# A helical minibinder against a Burkholderiales BPSL0067 family protein

The surface this binder covers is made mostly of loops, with a short helical stretch and a little strand, and it mixes aromatic side chains with polar and charged ones. It belongs to a BPSL0067 family protein from Burkholderiales, and the sequence used may represent a single domain.

Target sequence: MSHIYARAAELDGEPLQGDGECVALVKTHTKVGATSGWRPEKTVKGDSTIRPGTVIATFENERYPNRSYGNHAAFYLGQDSKGIYVVEQWRSLRKVKKRHIPFRGKDRNGRYIDPSNNADAFSVVR

Starting binder, a 64-residue helical miniprotein: DFAFLDRMSDEQLVQFFDHNFARVMENKDDPNAERKRREMMEMLRYLARKHPAAFRAFLRRLLQ

Predicted starting complex, target first:
Amino acid sequence: MSHIYARAAELDGEPLQGDGECVALVKTHTKVGATSGWRPEKTVKGDSTIRPGTVIATFENERYPNRSYGNHAAFYLGQDSKGIYVVEQWRSLRKVKKRHIPFRGKDRNGRYIDPSNNADAFSVVR
Amino acid sequence: DFAFLDRMSDEQLVQFFDHNFARVMENKDDPNAERKRREMMEMLRYLARKHPAAFRAFLRRLLQ
């Protein structure tokens, strides 16, 4: 079951929420729960059925990554042929912002290039 | 080990560290915090050595 905040687009420009990290934004406005329980439902790229405001995140091996990089969560707003539109935060952004994240593919080892800034790496959080 | 960083532009490298650094260094509730801080510092040393312009640009952002 996906997690949706219908007013997610209205968050653009708001002060940082919670501790200012990306997970706090989606946990503040939905019941998505602790990241240890997050599982991917479906890949975002190319799926026209995903509703605006759906919580999306990066995943490795069916889990939200537990390392110093590659872990990001945001509200999905839409996509085009070049990437996805999200509303998100992290501490150095200093406010909640919309962003277009491009599709950047995988390296030769099959790993997403810079997953937090790569639209290919995102799936709906179940 | 950190060769994946070499495939990024200076702007992308700054964004990568901007995205991750504070969260990793300031997260005291993470049972893996020390390992992640060590990994982040190793990546920064790699950045300073192999991509010095990106390293300097990232430091400027931290000091703002």

Every structure and every effect described here comes from computational modelling of the interface, not from measurement. Each trial makes one mutation in the binder and is compared with the baseline, the best design up to that point.

## Trial 1: Arg35Asn

Arg35, in the binder's third helix, hydrogen-bonds to the backbone of target Asn66. With asparagine in its place, predicted binding is essentially unchanged, and the baseline stays. The shorter side chain makes no lasting contact with the target, so the original hydrogen bond appears to contribute little.

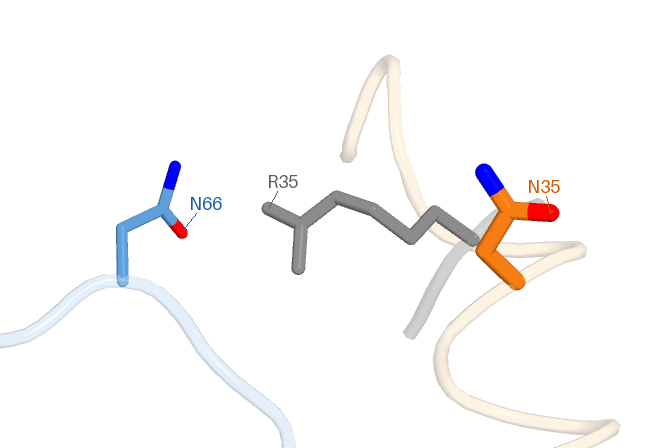
Arg35Asn beside target Asn66, with the old side chain in gray, the new one in orange and target residues in blue. In every panel, a dashed line is a polar contact in that particular model; the text counts only contacts that most of the models share.

## Trial 2: Phe4Leu

In the binder's first helix, Phe4 rests against target Tyr69. The leucine variant is a poorer predicted binder and is dropped. It yields no reliable bound arrangement, so its contacts cannot be read. Leucine keeps the hydrophobic character, which hints that the size or flat face of the ring matters.

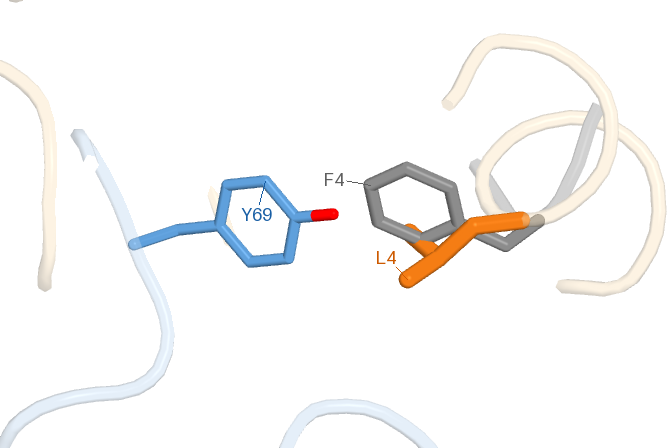
Phe4Leu with target Tyr69.

## Trial 3: Ala22Leu

Ala22 sits in the binder's second helix and only grazes target Glu21. Changing it to leucine raises predicted affinity, and this design becomes the baseline. Leu22 lies against target Arg91. Arginine has a hydrocarbon stem beneath its charged tip, and leucine probably supplies a nonpolar partner that alanine is too short to offer.

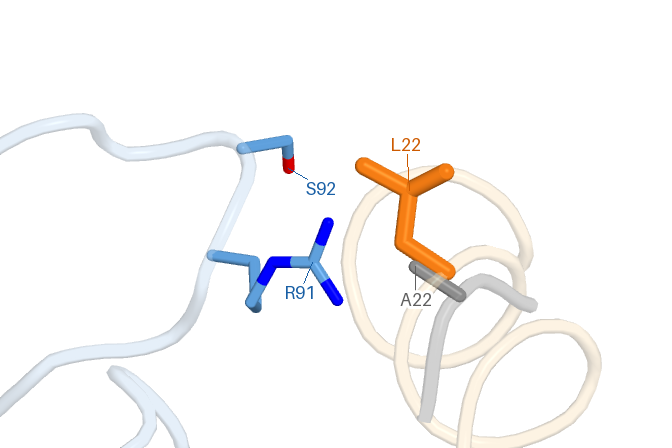
Ala22Leu with target Arg91 and Ser92.

## Trial 4: Asp18Glu

From the second helix, binder Asp18 hydrogen-bonds to target Trp90 and Ser92, and its backbone also bonds to Ser92. Glutamate underperforms in silico and is not kept. The backbone bond survives, but the side-chain bonds disappear. Since the charge is the same, the likely problem is reach: an extra methylene carries the carboxylate out of position.

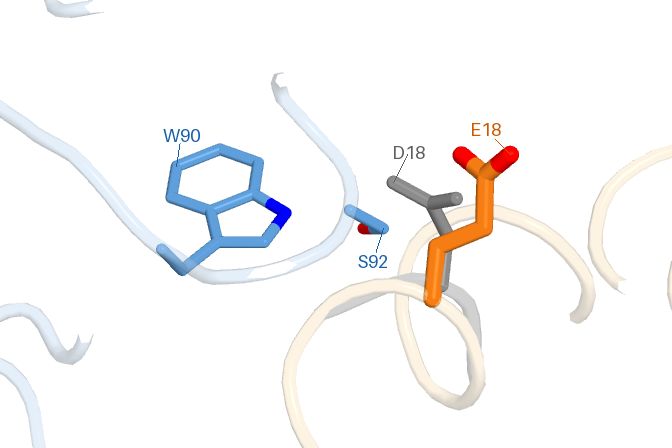
Asp18Glu with target Trp90 and Ser92.

## Trial 5: Asn32Asp

Asn32, in the loop between the binder's second and third helices, makes only glancing contact with target Asn66. The aspartate version is predicted to bind better and takes over as the baseline, carrying Leu22 with it. Asp32 forms a hydrogen bond to Asn66. A carboxylate is a stronger acceptor than an amide, which may secure this contact with almost no change in shape.

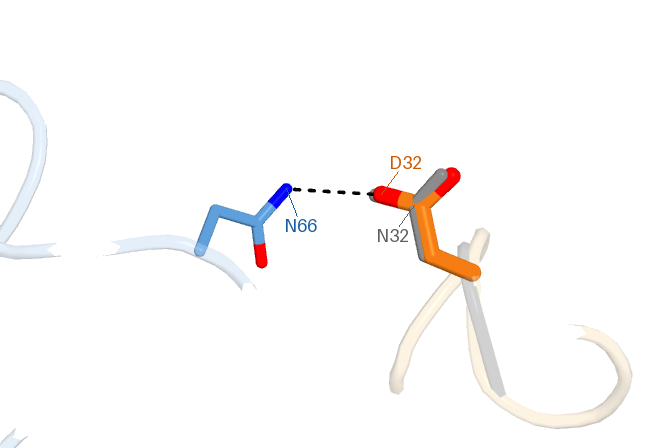
Asn32Asp with target Asn66.

## Trial 6: Lys36Thr

Lys36, in the binder's third helix, lies along target Asn66, Arg67 and Ser68 and hydrogen-bonds to Asn66. Predicted affinity falls with threonine, so lysine stays.

Thr36 touches target Tyr69 instead, and the interface shifts around it. Binder Val24 gains contact with Tyr69, among other additions, but Phe4 loses that same tyrosine, and the hydrogen bonds from binder Asp32 to target Asn66 and from binder Gln12 to target Arg104 are gone. The long lysine seems to help hold the binder in register along this loop.

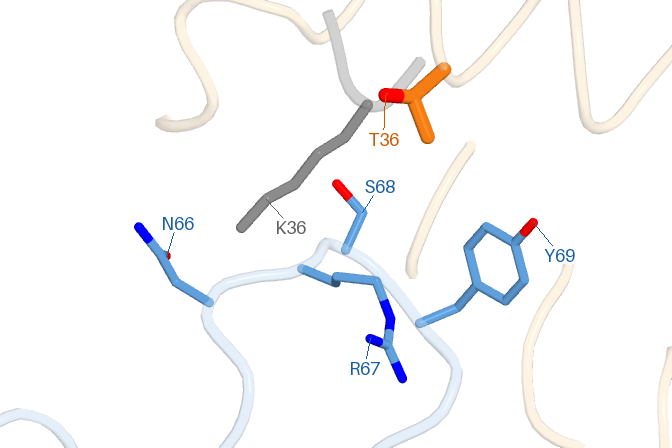
Lys36Thr with target Asn66, Arg67, Ser68 and Tyr69.

## Trial 7: Leu22Ser

Binder Leu22, which leans on target Arg91, is now exchanged for serine. The result is a poorer predicted binder, and leucine is retained. Ser22 still touches Arg91 and adds a hydrogen bond to target Glu21, while binder Phe16 and Glu39 pick up packing with target Asp114 and Ser68, respectively. These gains apparently cannot replace a larger nonpolar side chain, consistent with leucine's advantage over alanine.

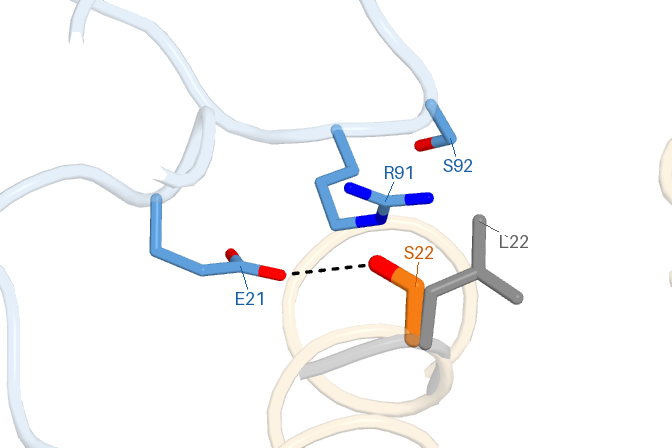
Leu22Ser with target Glu21, Arg91 and Ser92.

## Trial 8: Met43Phe

Met43, in the third helix, is another binder residue in contact with target Tyr69. With phenylalanine here, the design is predicted to bind worse and is set aside. Phe43 still meets Tyr69, and binder Met40 comes against target Ser68, but Leu22 loses its contact with target Arg91. A rigid ring may fit less easily than flexible methionine, nudging the binder enough to disturb packing elsewhere.

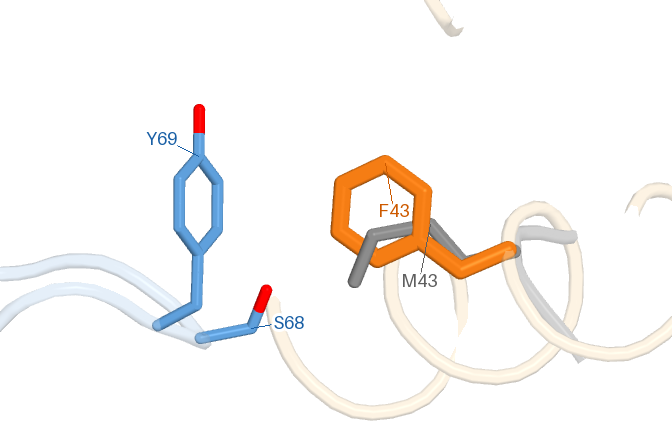
Met43Phe with target Ser68 and Tyr69.

## Trial 9: Leu22Ile

This mutation swaps binder Leu22, the neighbor of target Arg91, for its isomer isoleucine. The two designs perform about equally in silico, and the baseline keeps leucine. Ile22 contacts both Arg91 and target Ser92. Taken with alanine and serine, this suggests that the position needs nonpolar bulk but is relaxed about where the side chain branches.

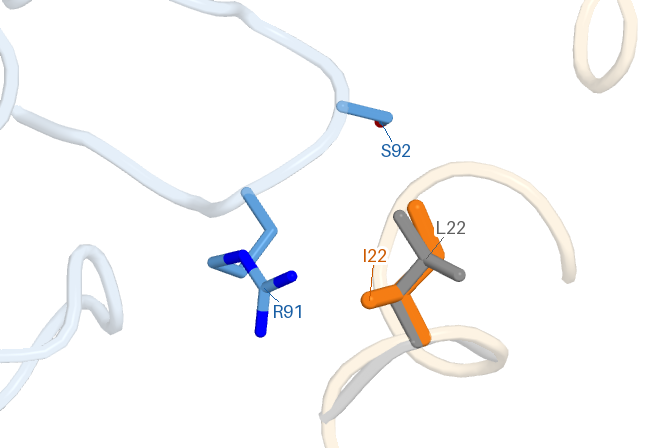
Leu22Ile with target Arg91 and Ser92.

## Trial 10: Gln12Arg

Gln12, early in the binder's second helix, touches target Arg104 and hydrogen-bonds to it. Arginine leaves predicted affinity about where it was and is not adopted. Arg12 stays against Arg104, with like charges close together in place of the hydrogen bond, and binder Phe16 gains contact with target Asp114. Either these changes offset one another or the position has little influence.

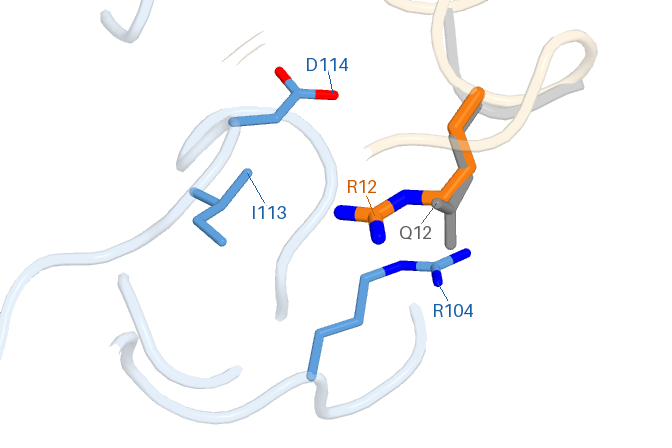
Gln12Arg with target Arg104, Ile113 and Asp114.

## Trial 11: Gln15Glu

Binder Gln15, in the second helix, sits against target Asn117. Its acidic counterpart, glutamate, underperforms in silico, leaving the baseline in place. Glu15 keeps the Asn117 contact and forms a salt bridge with target Arg99, but it also lies near the negative charge of target Asp114. That repulsion, perhaps with the cost of stripping water from a carboxylate, may outweigh the new ion pair.

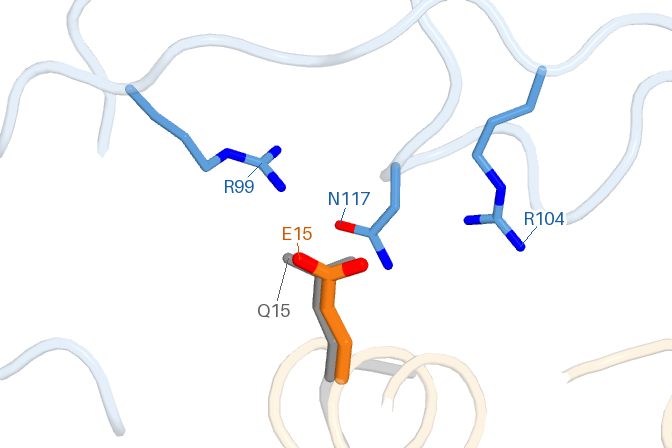
Gln15Glu with target Arg99, Arg104 and Asn117.

## Trial 12: His19Gln

His19, in the middle of the binder's second helix, contacts target His72, Trp90 and Ser116 and hydrogen-bonds to His72 and Asn117. The glutamine variant outperforms it in silico and becomes the baseline, with Leu22 and Asp32 retained.

Gln19 keeps just the packing on Trp90 and the bond to Asn117. Elsewhere, binder Arg7 gains contact with target Ile113, binder Gln12 lets go of target Arg104, and binder Gln15 leaves Asn117. This sparser set of contacts does not readily explain the gain, though a flexible amide may settle here more comfortably than a ring.

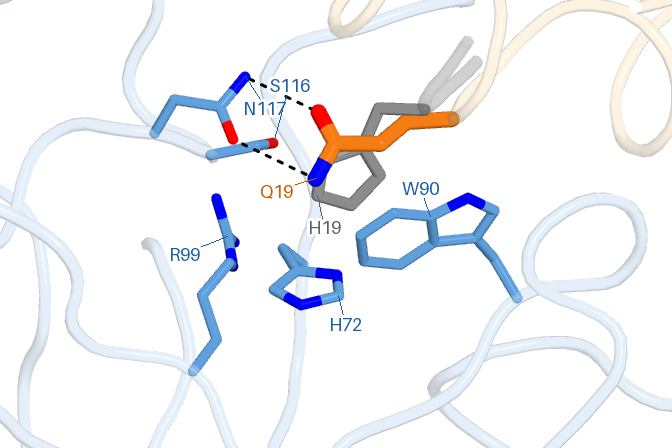
His19Gln with target His72, Trp90, Arg99, Ser116 and Asn117.

## Trial 13: Gln15Trp

In the current baseline, binder Gln15 rests on target Trp90. Substituting tryptophan lowers predicted affinity, so glutamine remains. Trp15 reaches target Leu93 as well as Trp90, but binder Asp18 loses its side-chain and backbone bonds to target Ser92, and binder Arg7 leaves target Ile113. The bulky indole probably gains its packing by displacing its neighbors. As in trial 4, poorer predicted binding accompanies disruption of the Asp18 bonds.

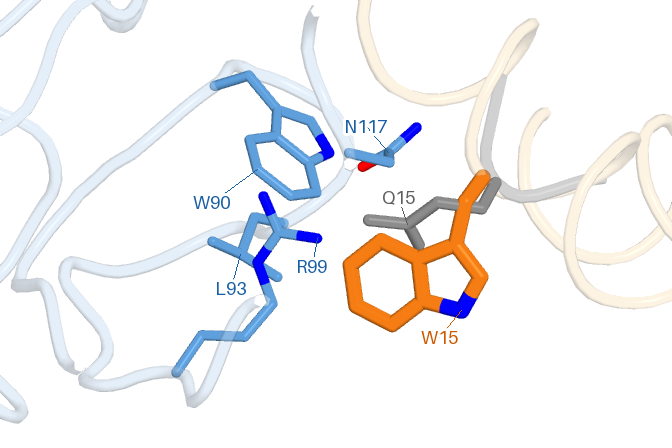
Gln15Trp with target Trp90, Leu93, Arg99 and Asn117.

## Trial 14: Phe4Val

Binder Phe4, still in contact with target Tyr69, is replaced by valine. This design is predicted to bind worse and is discarded. Val4 does touch Tyr69, so merely reaching the tyrosine is evidently insufficient. Both leucine and valine fall short, suggesting that the broader aromatic surface helps, whether against the target or within the binder's own fold.

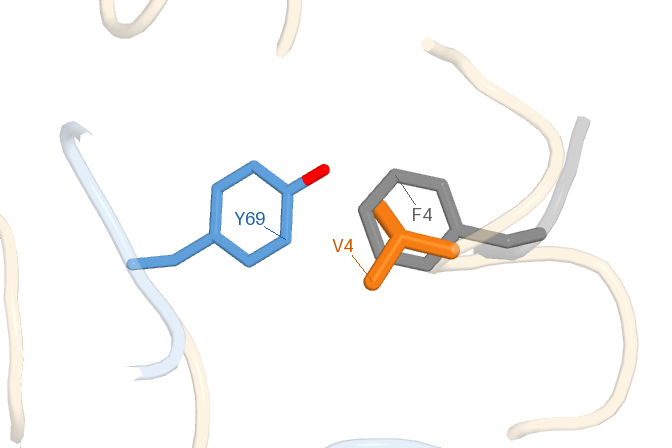
Phe4Val with target Tyr69.

## Trial 15: Gln19Glu

Binder Gln19 lies on target Trp90 and hydrogen-bonds to target Asn117. Glutamate makes a poorer predicted binder, and the amide stays. Glu19 preserves both interactions and adds a hydrogen bond to target Ser116; binder Leu22 also gains target Ser92, while binder Arg7 loses target Ile113. With shape nearly unchanged, charge is the likely cause: a carboxylate is costly to tuck into an interface without a positive partner.

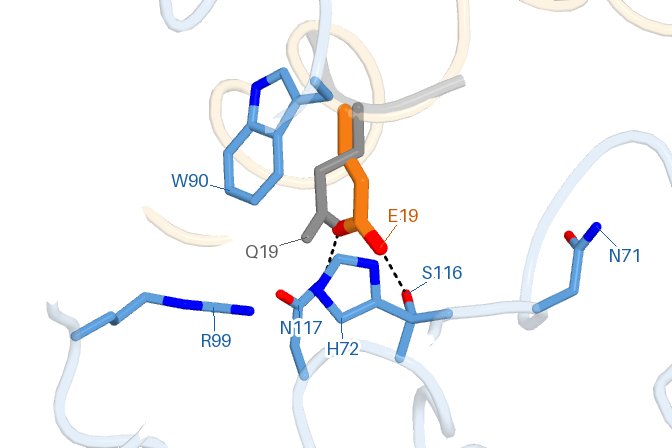
Gln19Glu with target Asn71, His72, Trp90, Arg99, Ser116 and Asn117.

## Trial 16: Arg7Gln

Arg7, in the binder's first helix, forms a salt bridge with target Asp107 and touches target Ile113, while sitting near the like charge of target Arg108. Glutamine makes no appreciable difference to predicted binding, and the baseline is unchanged. Gln7 has no persistent target contact. Attraction and repulsion may roughly cancel for the arginine, leaving little to lose.

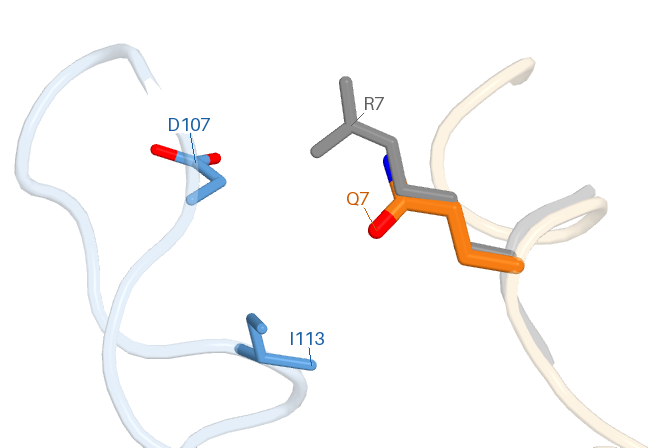
Arg7Gln with target Asp107 and Ile113.

## Trial 17: Arg23Tyr

Binder Arg23, in the second helix, contacts target Glu21 and hydrogen-bonds to target Asn71 and the backbone of target Ser68. The tyrosine variant is about level with the baseline in silico and does not replace it. Tyr23 keeps the Glu21 contact and the Asn71 bond. Its bond to Ser68 is missing, but the backbone of binder Lys36 now bonds to that serine, and binder Leu22 touches target Ser92. A large side chain that can hydrogen-bond seems sufficient, even without positive charge.

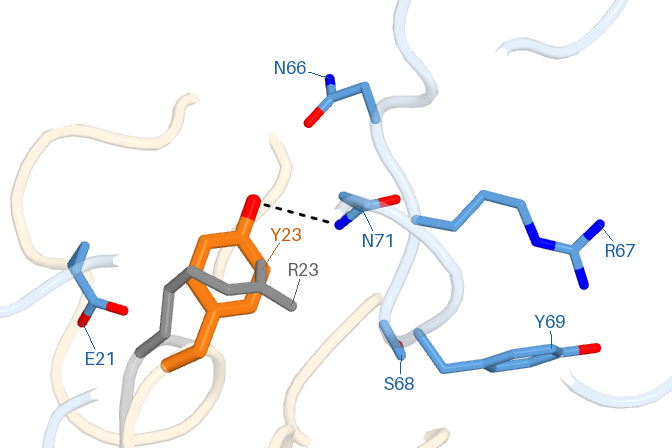
Arg23Tyr with target Glu21, Asn66, Arg67, Ser68, Tyr69 and Asn71.

## The final design

The best design is the baseline established in trial 12, combining His19Gln, Ala22Leu and Asn32Asp. It is predicted to bind far better than the starting design, and its interface is modelled with confidence.

Final binder: DFAFLDRMSDEQLVQFFDQNFLRVMENKDDPDAERKRREMMEMLRYLARKHPAAFRAFLRRLLQ

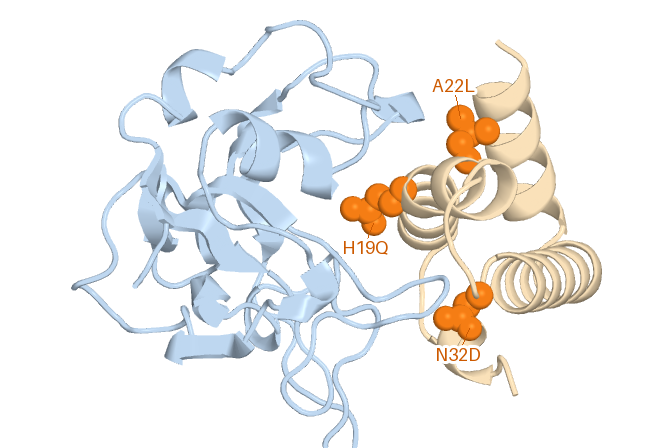
The whole final complex, with the target in pale blue, the binder in pale orange and the side chains that differ from the start as orange spheres.

## What this target wants from a binder

Around target Trp90, Arg91 and Ser92, the predictions favor a closely fitted second helix. Binder position 18 prefers aspartate to the longer glutamate, and position 22 wants a substantial nonpolar side chain, leucine or isoleucine, against Arg91. Neutral glutamine does best among the residues tried at positions 15 and 19.

Along the target loop from Asn66 to Tyr69, they favor aspartate at binder position 32 and a long lysine at 36 to engage Asn66, with aromatic Phe4 and flexible Met43 against Tyr69. Binder Phe16, Asn20, Val24 and Glu39 also meet this loop, and binder Glu26 forms a salt bridge with target Arg91, but their preferences remain untested. Binder positions 7, 12, 23 and 35 each tolerate the substitution tried.

The predictions argue against negative charge at binder positions 15 and 19, bulky rings at 15 and 43, and smaller side chains at 4, 22 and 36. An added hydrogen bond or salt bridge is no guarantee of better predicted binding; what seems to count is a side chain whose length and charge suit its site without unsettling the contacts around it.